The target is a DUF4258 domain-containing protein from Acrocarpospora, and the sequence shown may be just one domain of it. Its binding site is largely acidic, running from a helix into a long loop and onto a neighbouring strand.

Target sequence: MSYRAELHSFASAQMKGLPFEAIQALAARTAELIEEPWDAVAVYPDDPSFRRTVFGEFGVVSFHLDDKAEVILIYGVWAG

The binder is an antibody Fv that starts as: VH: QVQLVQSGAEVKKPGASVKVSCKASGYTFTGYGMHWVRQAPGQGLEWIGKILPKSGTAHFNQKFEDRATLTVDRSTSTVYMELSSLRSEDTAVYYCAKTFKGGLDYWGQGTTVTVSS VL: DIQMTQSPSSLSASVGDRVTITCRTSGNAYNDIAWYQQKPGKAPKLLIYNANILEDAVPSRFSGSGSGTDYTLTISSLQPEDFATYYCQHGSDSSWTFGGGTKVEIK

A model of the two together, with the target as the first chain:
């Protein structure tokens, strides 16, 4: 697979408030998703292309998986 | 030609460790996760864990987390699975398998590990 | 972790029969279901991924269906080469599980 990750502007804004170690954990989880994007929890019962997963012990990242374009669009980052 | 070639059969005593290799060819090694699955004689398939060759990150079935280790040598496109503290219940065929979307599309030929007194 | 109950554990059928194998999950699998065929002494072969997508070069008599907690592999007209054991598999968020298997025997 040759997926690339892209950030929606909403997710970019959410990242501005994160400590450095949370940003590192998010980057590490994103690198894993590039190798196995489907290996995350589906958000909607009728559309499994919307997925979420934890990053480190910091929070949850939400993304859309466009399998044809091979793009992971990160649209939500929630720390807590 | 995607090909996963595993190391040969092993006979071990209880308490020993075994290390099985899986050499990949015919695809971009760092682009896909590599999984390990075992099958005891007459039994079903059991997932052990996976390693992501580019990041080097490994994840395990909790049953094996304390005894299993996955490593990668990117220069030889080879993944290694090591299982320690072997018991007779660990007698099985061990497979490596390449991820493809939500499944495992190519499998190694299998490595028989026999644990006997 | 999602548990998988595959049924039946075995079945006998004749060439030409329609064969249905089911996999029930303990929670919603969101179509993260794959199906495999395994012949004696061989590694498993991927048939279906994402519940209903046929792997390349797999004969069209194989199909997958289902949603939620209930998933089905169907062989529309059983052939002699389909004598094998079949496994369903779920995988999500680094938690992968196989069903117990269904042995298909030719009557």
């Amino acid at each position: 697979m040759s997926y690339r990750a892209e950030l929606h502007s909403f997710a970019s804004a959410q990242m501005k408030g994160l400590p450095f170690e949370a940003i590192q954990a998010l980057a590490a989880r994103t690198a894993e998703l590039i190798e196995e994007p489907w290996d995350a929890v589906a958000v909607y019962p009728d559309d499994p292309s919307f997925r979420r997963t934890v990053f480190g012990e910091f929070g949850v990242v939400s993304f859309h998986l466009d399998d044809k374009a091979e793009v992971i669009l990160i649209y939500g980052v929630w720390a807590g | 030609q995607v090909q996963l070639v595993q190391s040969g059969a092993e006979v071990k005593k209880p308490g020993a460790s075994v290390k099985v290799s899986c050499k990949a060819s015919g695809y971009t090694f760092t682009g896909y996760g590599m999984h390990w699955v075992r099958q005891a004689p007459g039994q079903g398939l059991e997932w052990i864990g996976k390693i992501l060759p580019k990041s080097g990150t490994a994840h395990f079935n909790q049953k094996f987390e304390d005894r299993a280790t996955l490593t990668v040598d990117r220069s030889t496109s080879t993944v290694y699975m090591e299982l320690s503290s072997l018991r007779s219940e660990d007698t099985a065929v061990y497979y490596c398998a390449k991820t493809f979307k939500g499944g495992l599309d190519y499998w190694g030929q299998g490595t028989t590990v026999t644990v006997s007194s | 972790d999602i548990q998988m109950t595959q049924s039946p554990s075995s079945l006998s059928a004749s060439v030409g029969d329609r064969v249905t194998i089911t996999c029930r999950t303990s929670g919603n699998a969101y179509n993260d279901i794959a199906w495999y065929q395994q012949k004696p002494g061989k590694a498993p072969k991927l048939l279906i991924y994402n519940a209903n997508i046929l792997e390349d070069a797999v004969p069209s008599r194989f199909s997958g269906s289902g949603s939620g907690t209930d998933y089905t592999l169907t062989i529309s007209s059983l052939q002699p080469e389909d004598f094998a054991t079949y496994y369903c598999q779920h995988g999500s968020d680094s938690s992968w599980t196989f069903g117990g298997g269904t042995k298909v025997e030719i009557k």

Numbering runs sequentially along each chain. Binder residues are marked VH or VL; unmarked residues belong to the target. All structures and binding changes here are computed predictions, with no measurement to confirm them. Each mutant is compared with the parent sequence, the best design up to that point.

## Mutant 1: VL 30

Q: VL Y30, in CDR-L1, packs against A42, Y44 and P45. What does Y to I at position 30 do?

A: The modelled interface improves, and this becomes the parent sequence. VL I30 packs on A42 and P45, and VL N31 gains a hydrogen bond to the P45 backbone, though VL D93 loses its packing on A40. A compact hydrophobic side chain may let the loops settle closer.

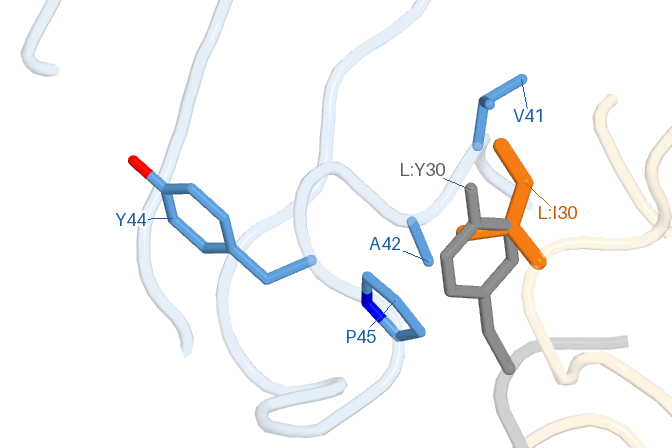
VL Y to I at position 30 near A42, Y44 and P45, with the old side chain gray, the new one orange and target residues blue. These views use one predicted model apiece and draw its polar contacts as dashes; the text counts only contacts that most of the models share.

## Mutant 2: VH 30, 52 and 102

Q: VH T30 grazes E35, VH L52 packs on E32 and E35, and VH G102 grazes W38. What follows from VH T to H at position 30, L to R at 52 and G to I at 102?

A: A large predicted loss, so the parent stays. The complex cannot be modelled reliably. Arginine might seem suited to glutamates, but all three replacements add bulk, and any could disturb the fit.

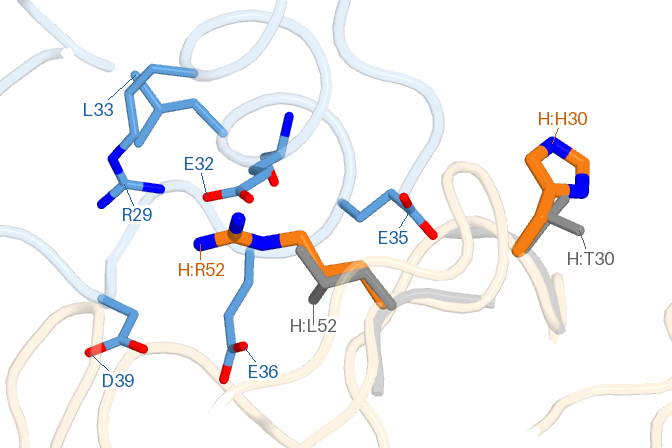
VH L to R at 52 and T to H at 30, overlaid on the parent's pose near E32, E35 and E36.

## Mutant 3: VH 99, VL 32 and 94

Q: VH T99 hydrogen-bonds to E36, VL D32 forms a salt bridge with R51, and the VL S94 backbone bonds to D39. How do VH T to S at position 99, VL D to A at 32 and VL S to Q at 94 fare?

A: Predicted affinity decreases sharply, and the mutant is dropped. VH S99 and VL Q94 keep the old bonds, and VL Q94 adds packing on R29. VL A32 cannot pair with R51, a plausible cause, though VL N31 also loses its bond to P45.

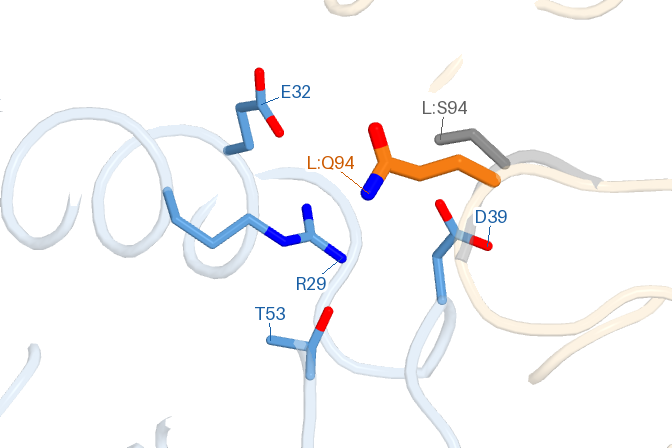
VL S to Q at 94, near R29, E32, D39 and T53.

## Mutant 4: VL 31, 91 and 94

Q: VL N31 bonds to the P45 backbone, VL G91 grazes D39, and the VL S94 backbone bonds to D39. What about VL N to D at position 31, G to I at 91 and S to L at 94?

A: The modelled interface deteriorates greatly, and the parent stands. VL L94 packs on R29 and VL I91 only brushes W38. VL D31 lets go of P45, perhaps because aspartate lacks asparagine's hydrogen-bond donor.

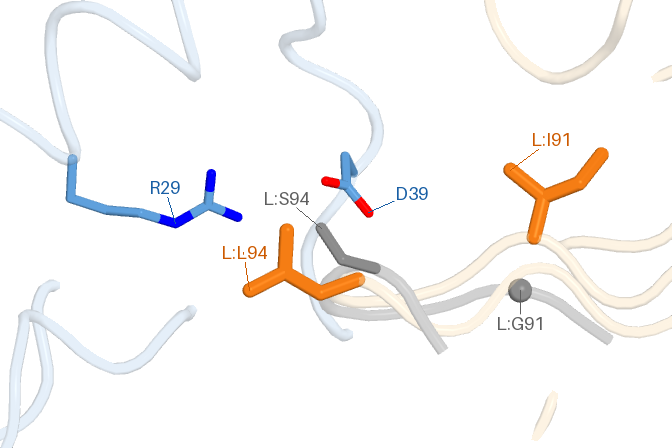
VL S to L at 94 and G to I at 91, near R29 and D39.

## Mutant 5: VH 53 and 55, VL 92

Q: VH P53 grazes E35, VH S55 hydrogen-bonds to E35, and VL S92 bonds to the A40 backbone. What do VH P to I at position 53, VH S to A at 55 and VL S to K at 92 do?

A: Predicted affinity barely moves, so the parent is kept. VH I53 gains a backbone bond to E35. VH A55 trades its side-chain bond for packing on A31 and E32, as VL K92 does for packing on A40 and V41. Gains and losses may cancel.

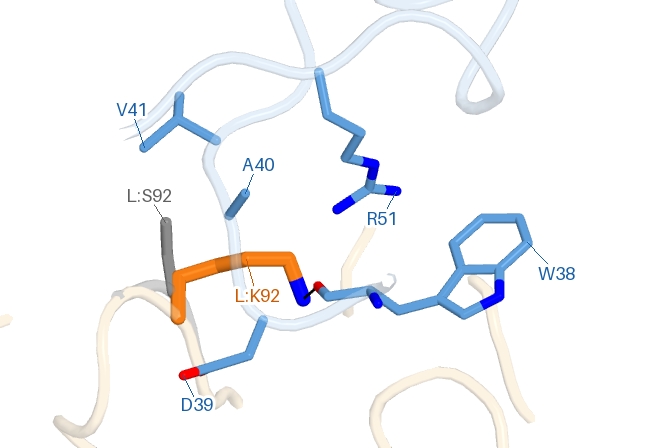
VL S to K at 92, near D39, A40 and V41.

## Mutant 6: VL 55

Q: VL E55, in CDR-L2, has no lasting contact with the target. Does E to Q at position 55 matter?

A: The modelled interface is essentially unchanged, and the parent remains. VL Q55 makes no lasting contact either, so this charge is probably too remote to count.

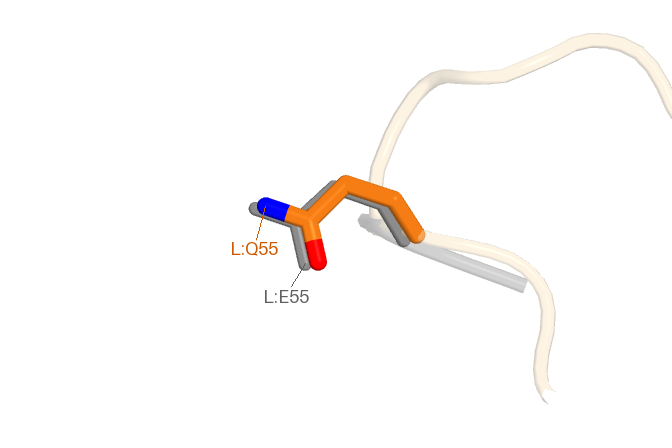
VL E to Q at 55, with no target residue near enough to draw.

## Mutant 7: VH 33

Q: VH G33, in CDR-H1, lightly touches E35 and E36. What happens with G to E at position 33?

A: The predicted loss is large, and the replacement is discarded. No dependable binding pose emerges. Glutamate probably brings both crowding and repulsion beside the target's acids.

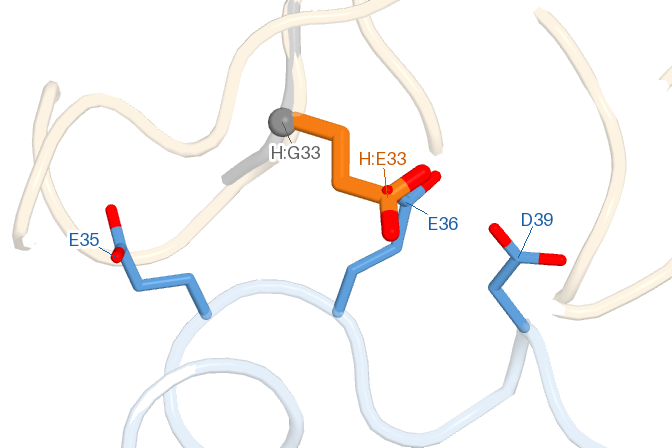
VH G to E at 33, overlaid on the parent's pose near E35, E36 and D39.

## Mutant 8: VH 57, VL 92 and 94

Q: VH T57 grazes E32, VL S92 bonds to the A40 backbone, and the VL S94 backbone bonds to D39. How do VH T to V at position 57, VL S to G at 92 and VL S to R at 94 fare?

A: Predicted affinity increases, and all three carry forward. VH V57 packs on E32, while VL G92 only brushes D39. VL R94 keeps the D39 bond, packs on R29, and bonds to T53 and the V54 backbone. VL D32 also gains a bond to the A42 backbone. The arginine's reach may outweigh its like charge beside R29, but this mutant cannot apportion credit.

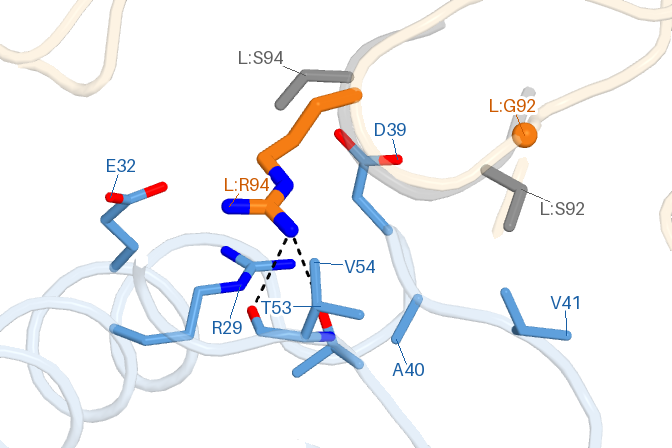
VL S to R at 94 and S to G at 92, near R29, D39, T53 and V54.

## Mutant 9: VL 30, 93 and 94

Q: VL I30 packs on A42 and P45, VL D93 pairs with R29 and bonds to T53, and VL R94 bonds to D39, T53 and V54. What follows from VL I to F at position 30, D to S at 93 and R to N at 94?

A: The modelled interface deteriorates badly, so the parent stays. VL F30 packs only on A42, and VL S93 and VL N94 scarcely reach the target. Losing the polar network of CDR-L3 is a likely cause.

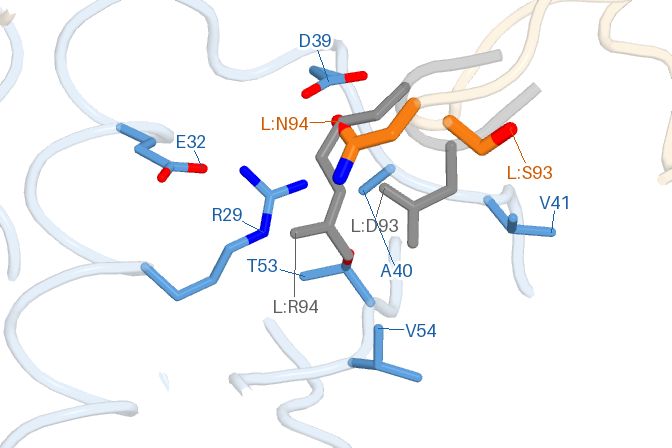
VL D to S at 93 and R to N at 94, near R29, D39, T53 and V54.

## Mutant 10: VH 57, VL 94 and 96

Q: VH V57 packs on E32, VL R94 bonds to D39, T53 and V54, and VL W96 bonds to and packs on D39. What do VH V to T at position 57, VL R to N at 94 and VL W to L at 96 do?

A: They bring a predicted loss and are not kept. VH T57 only grazes E32. VL N94 bonds to E32 and D39 but misses the strand. VL L96, lacking tryptophan's ring NH, leaves D39. Each may contribute.

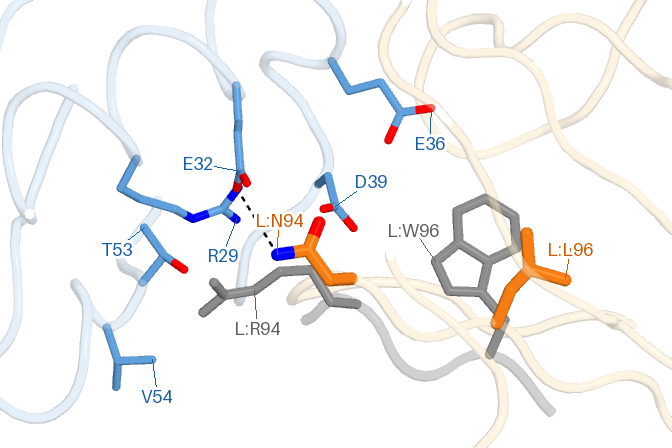
VL R to N at 94 and W to L at 96, near E32, D39 and T53.

## Mutant 11: VH 52

Q: VH L52, in CDR-H2, packs on E32 and E35. What does L to N at position 52 do?

A: Predicted affinity falls steeply, and the parent stands. The binder cannot be placed with confidence. Leucine probably fits against the glutamates' nonpolar stems in a way that polar asparagine cannot.

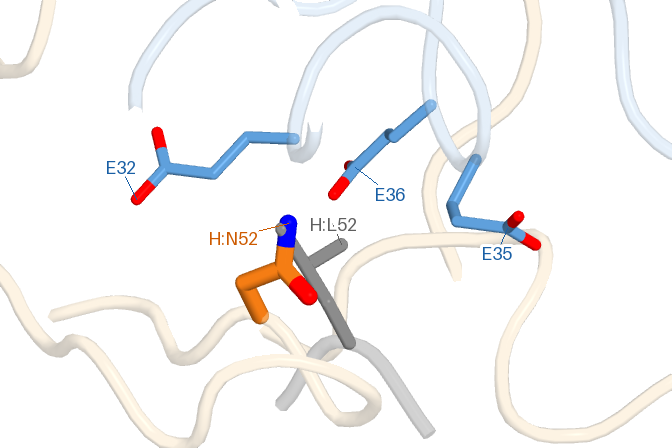
VH L to N at 52, near E32, E35 and E36.

## Mutant 12: VH 33, 53 and 103

Q: VH G33 grazes E35 and E36, VH P53 grazes E35, and VH G103 has no lasting target contact. What about VH G to A at position 33, P to T at 53 and G to A at 103?

A: A predicted gain makes this the new parent sequence. VH A33 packs on E36, VH T53 only brushes E35, and VH A103 stays off the target. A neutral methyl may fill a gap that glutamate does not suit, though the other replacements could help by shaping their loops.

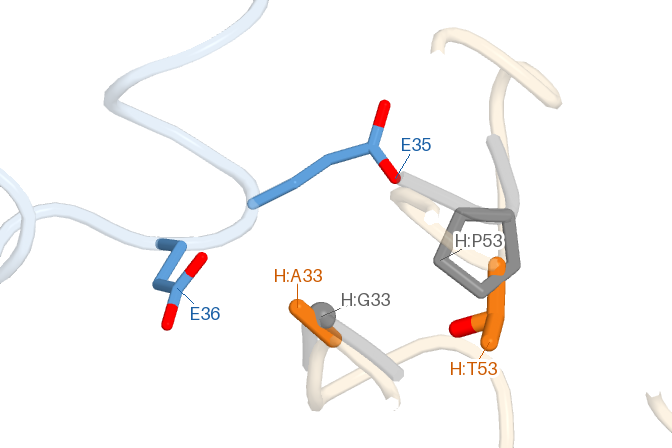
VH G to A at 33 and P to T at 53, near E35 and E36.

## Mutant 13: VL 94

Q: VL R94 packs on R29 and bonds to D39, T53 and V54. What happens with R to W at position 94?

A: Predicted affinity decreases, so arginine stays. VL W94 keeps only the R29 packing, and VH A33, VH H35 and VH K50 lose their hold on E36. This lone replacement suggests that arginine's hydrogen bonds matter more than bulk.

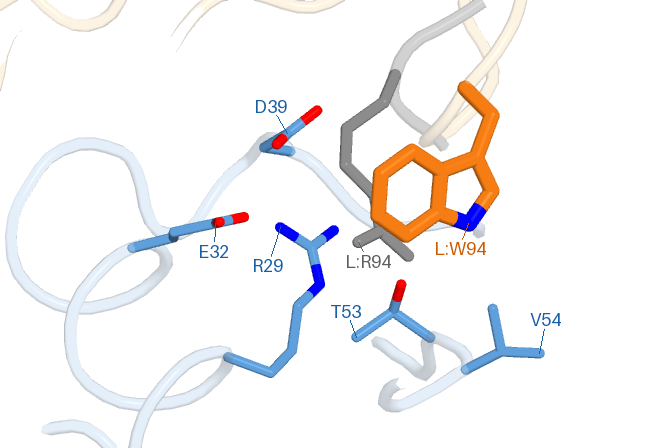
VL R to W at 94, near R29, D39, T53 and V54.

## Mutant 14: VL 30, 32 and 93

Q: VL I30 packs on A42, Y44 and P45 in the current parent, while VL D32 pairs with R51 and VL D93 with R29. How do VL I to V at position 30, D to N at 32 and D to S at 93 fare?

A: The predicted loss is severe, and the mutant is dropped. VL V30 packs as before, VL N32 still bonds to the A42 backbone, and VL S93 to T53. Both salt bridges vanish, however, and contacts with E36 fall away. Neutral polar groups seem poor substitutes for these aspartates.

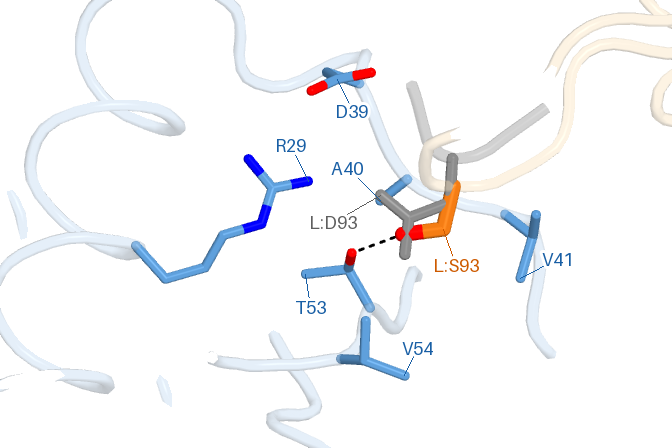
VL D to S at 93, near R29, A40, T53 and V54.

## Mutant 15: VH 32 and 52, VL 32

Q: VH Y32 packs on M1, VH L52 packs on E32 and E35, and VL D32 bonds to A42 and pairs with R51. What follows from VH Y to M at position 32, VH L to I at 52 and VL D to E at 32?

A: The modelled interface deteriorates sharply, and the parent is kept. No trustworthy pose is found, so contacts cannot explain the result. Leucine's exact shape may matter, but its replacement is not isolated here.

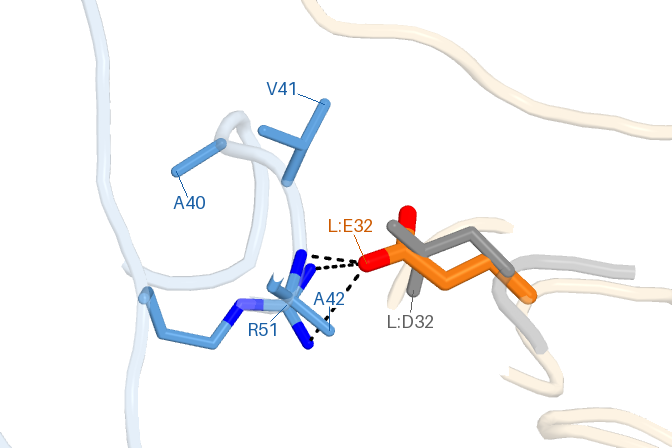
VL D to E at 32, near V41, A42 and R51.

## Mutant 16: VH 102, VL 30 and 32

Q: VH G102 grazes W38, VL I30 packs on A42, Y44 and P45, and VL D32 bonds to A42 and pairs with R51. What do VH G to Y at position 102, VL I to T at 30 and VL D to E at 32 do?

A: The result is a predicted loss, and the parent stays. VH Y102 packs on W38 and VL E32 keeps the R51 bridge. VL T30 bonds to the A42 backbone but gives up Y44 and P45, and several VH contacts with E36 disappear. The new contacts apparently do not repay those lost.

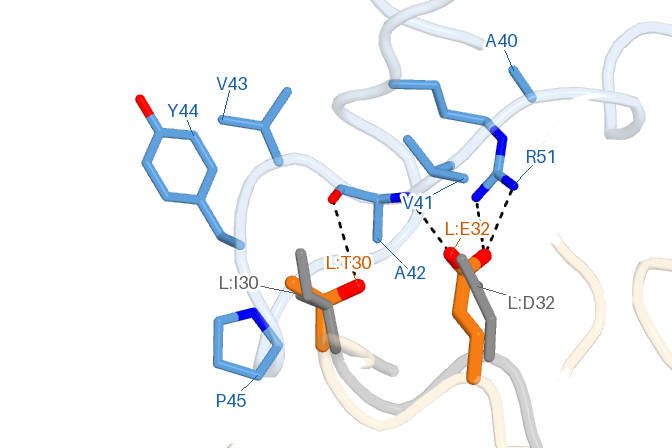
VL I to T at 30 and D to E at 32, near A42, Y44, P45 and R51.

## What the target wants

The best design overall is mutant 12, which also carries the replacements from mutants 1 and 8. Its predicted affinity is far above the starting design's, and its interface is modelled with confidence.

Final sequence: VH: QVQLVQSGAEVKKPGASVKVSCKASGYTFTGYAMHWVRQAPGQGLEWIGKILTKSGVAHFNQKFEDRATLTVDRSTSTVYMELSSLRSEDTAVYYCAKTFKGALDYWGQGTTVTVSS VL: DIQMTQSPSSLSASVGDRVTITCRTSGNAINDIAWYQQKPGKAPKLLIYNANILEDAVPSRFSGSGSGTDYTLTISSLQPEDFATYYCQHGGDRSWTFGGGTKVEIK

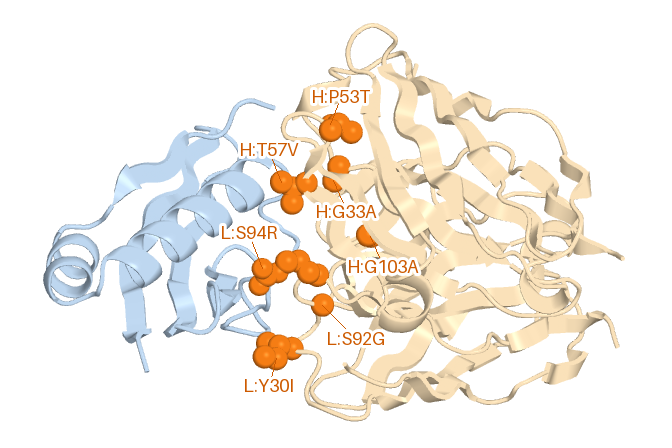
The final complex, with the target pale blue, the binder pale orange and side chains that differ from the start as orange spheres.

Against E32, E35 and E36, the predictions favor leucine at VH 52 and a small neutral residue at VH 33. VH H35, VH K50 and VH T99 supply polar partners for E36, while VH K50 and VL W96 hold D39.

On the VL side, they favor a compact hydrophobic residue at VL 30 against A42 and P45, and arginine at VL 94 to reach T53 and V54. They also appear to favor asparagine at VL 31 and aspartates at VL 32 and VL 93, facing R51 and R29, although these positions change only alongside others.

The predictions argue against glutamate at VH 33, asparagine at VH 52, tryptophan at VL 94, and combinations that remove the salt bridges to R29 or R51.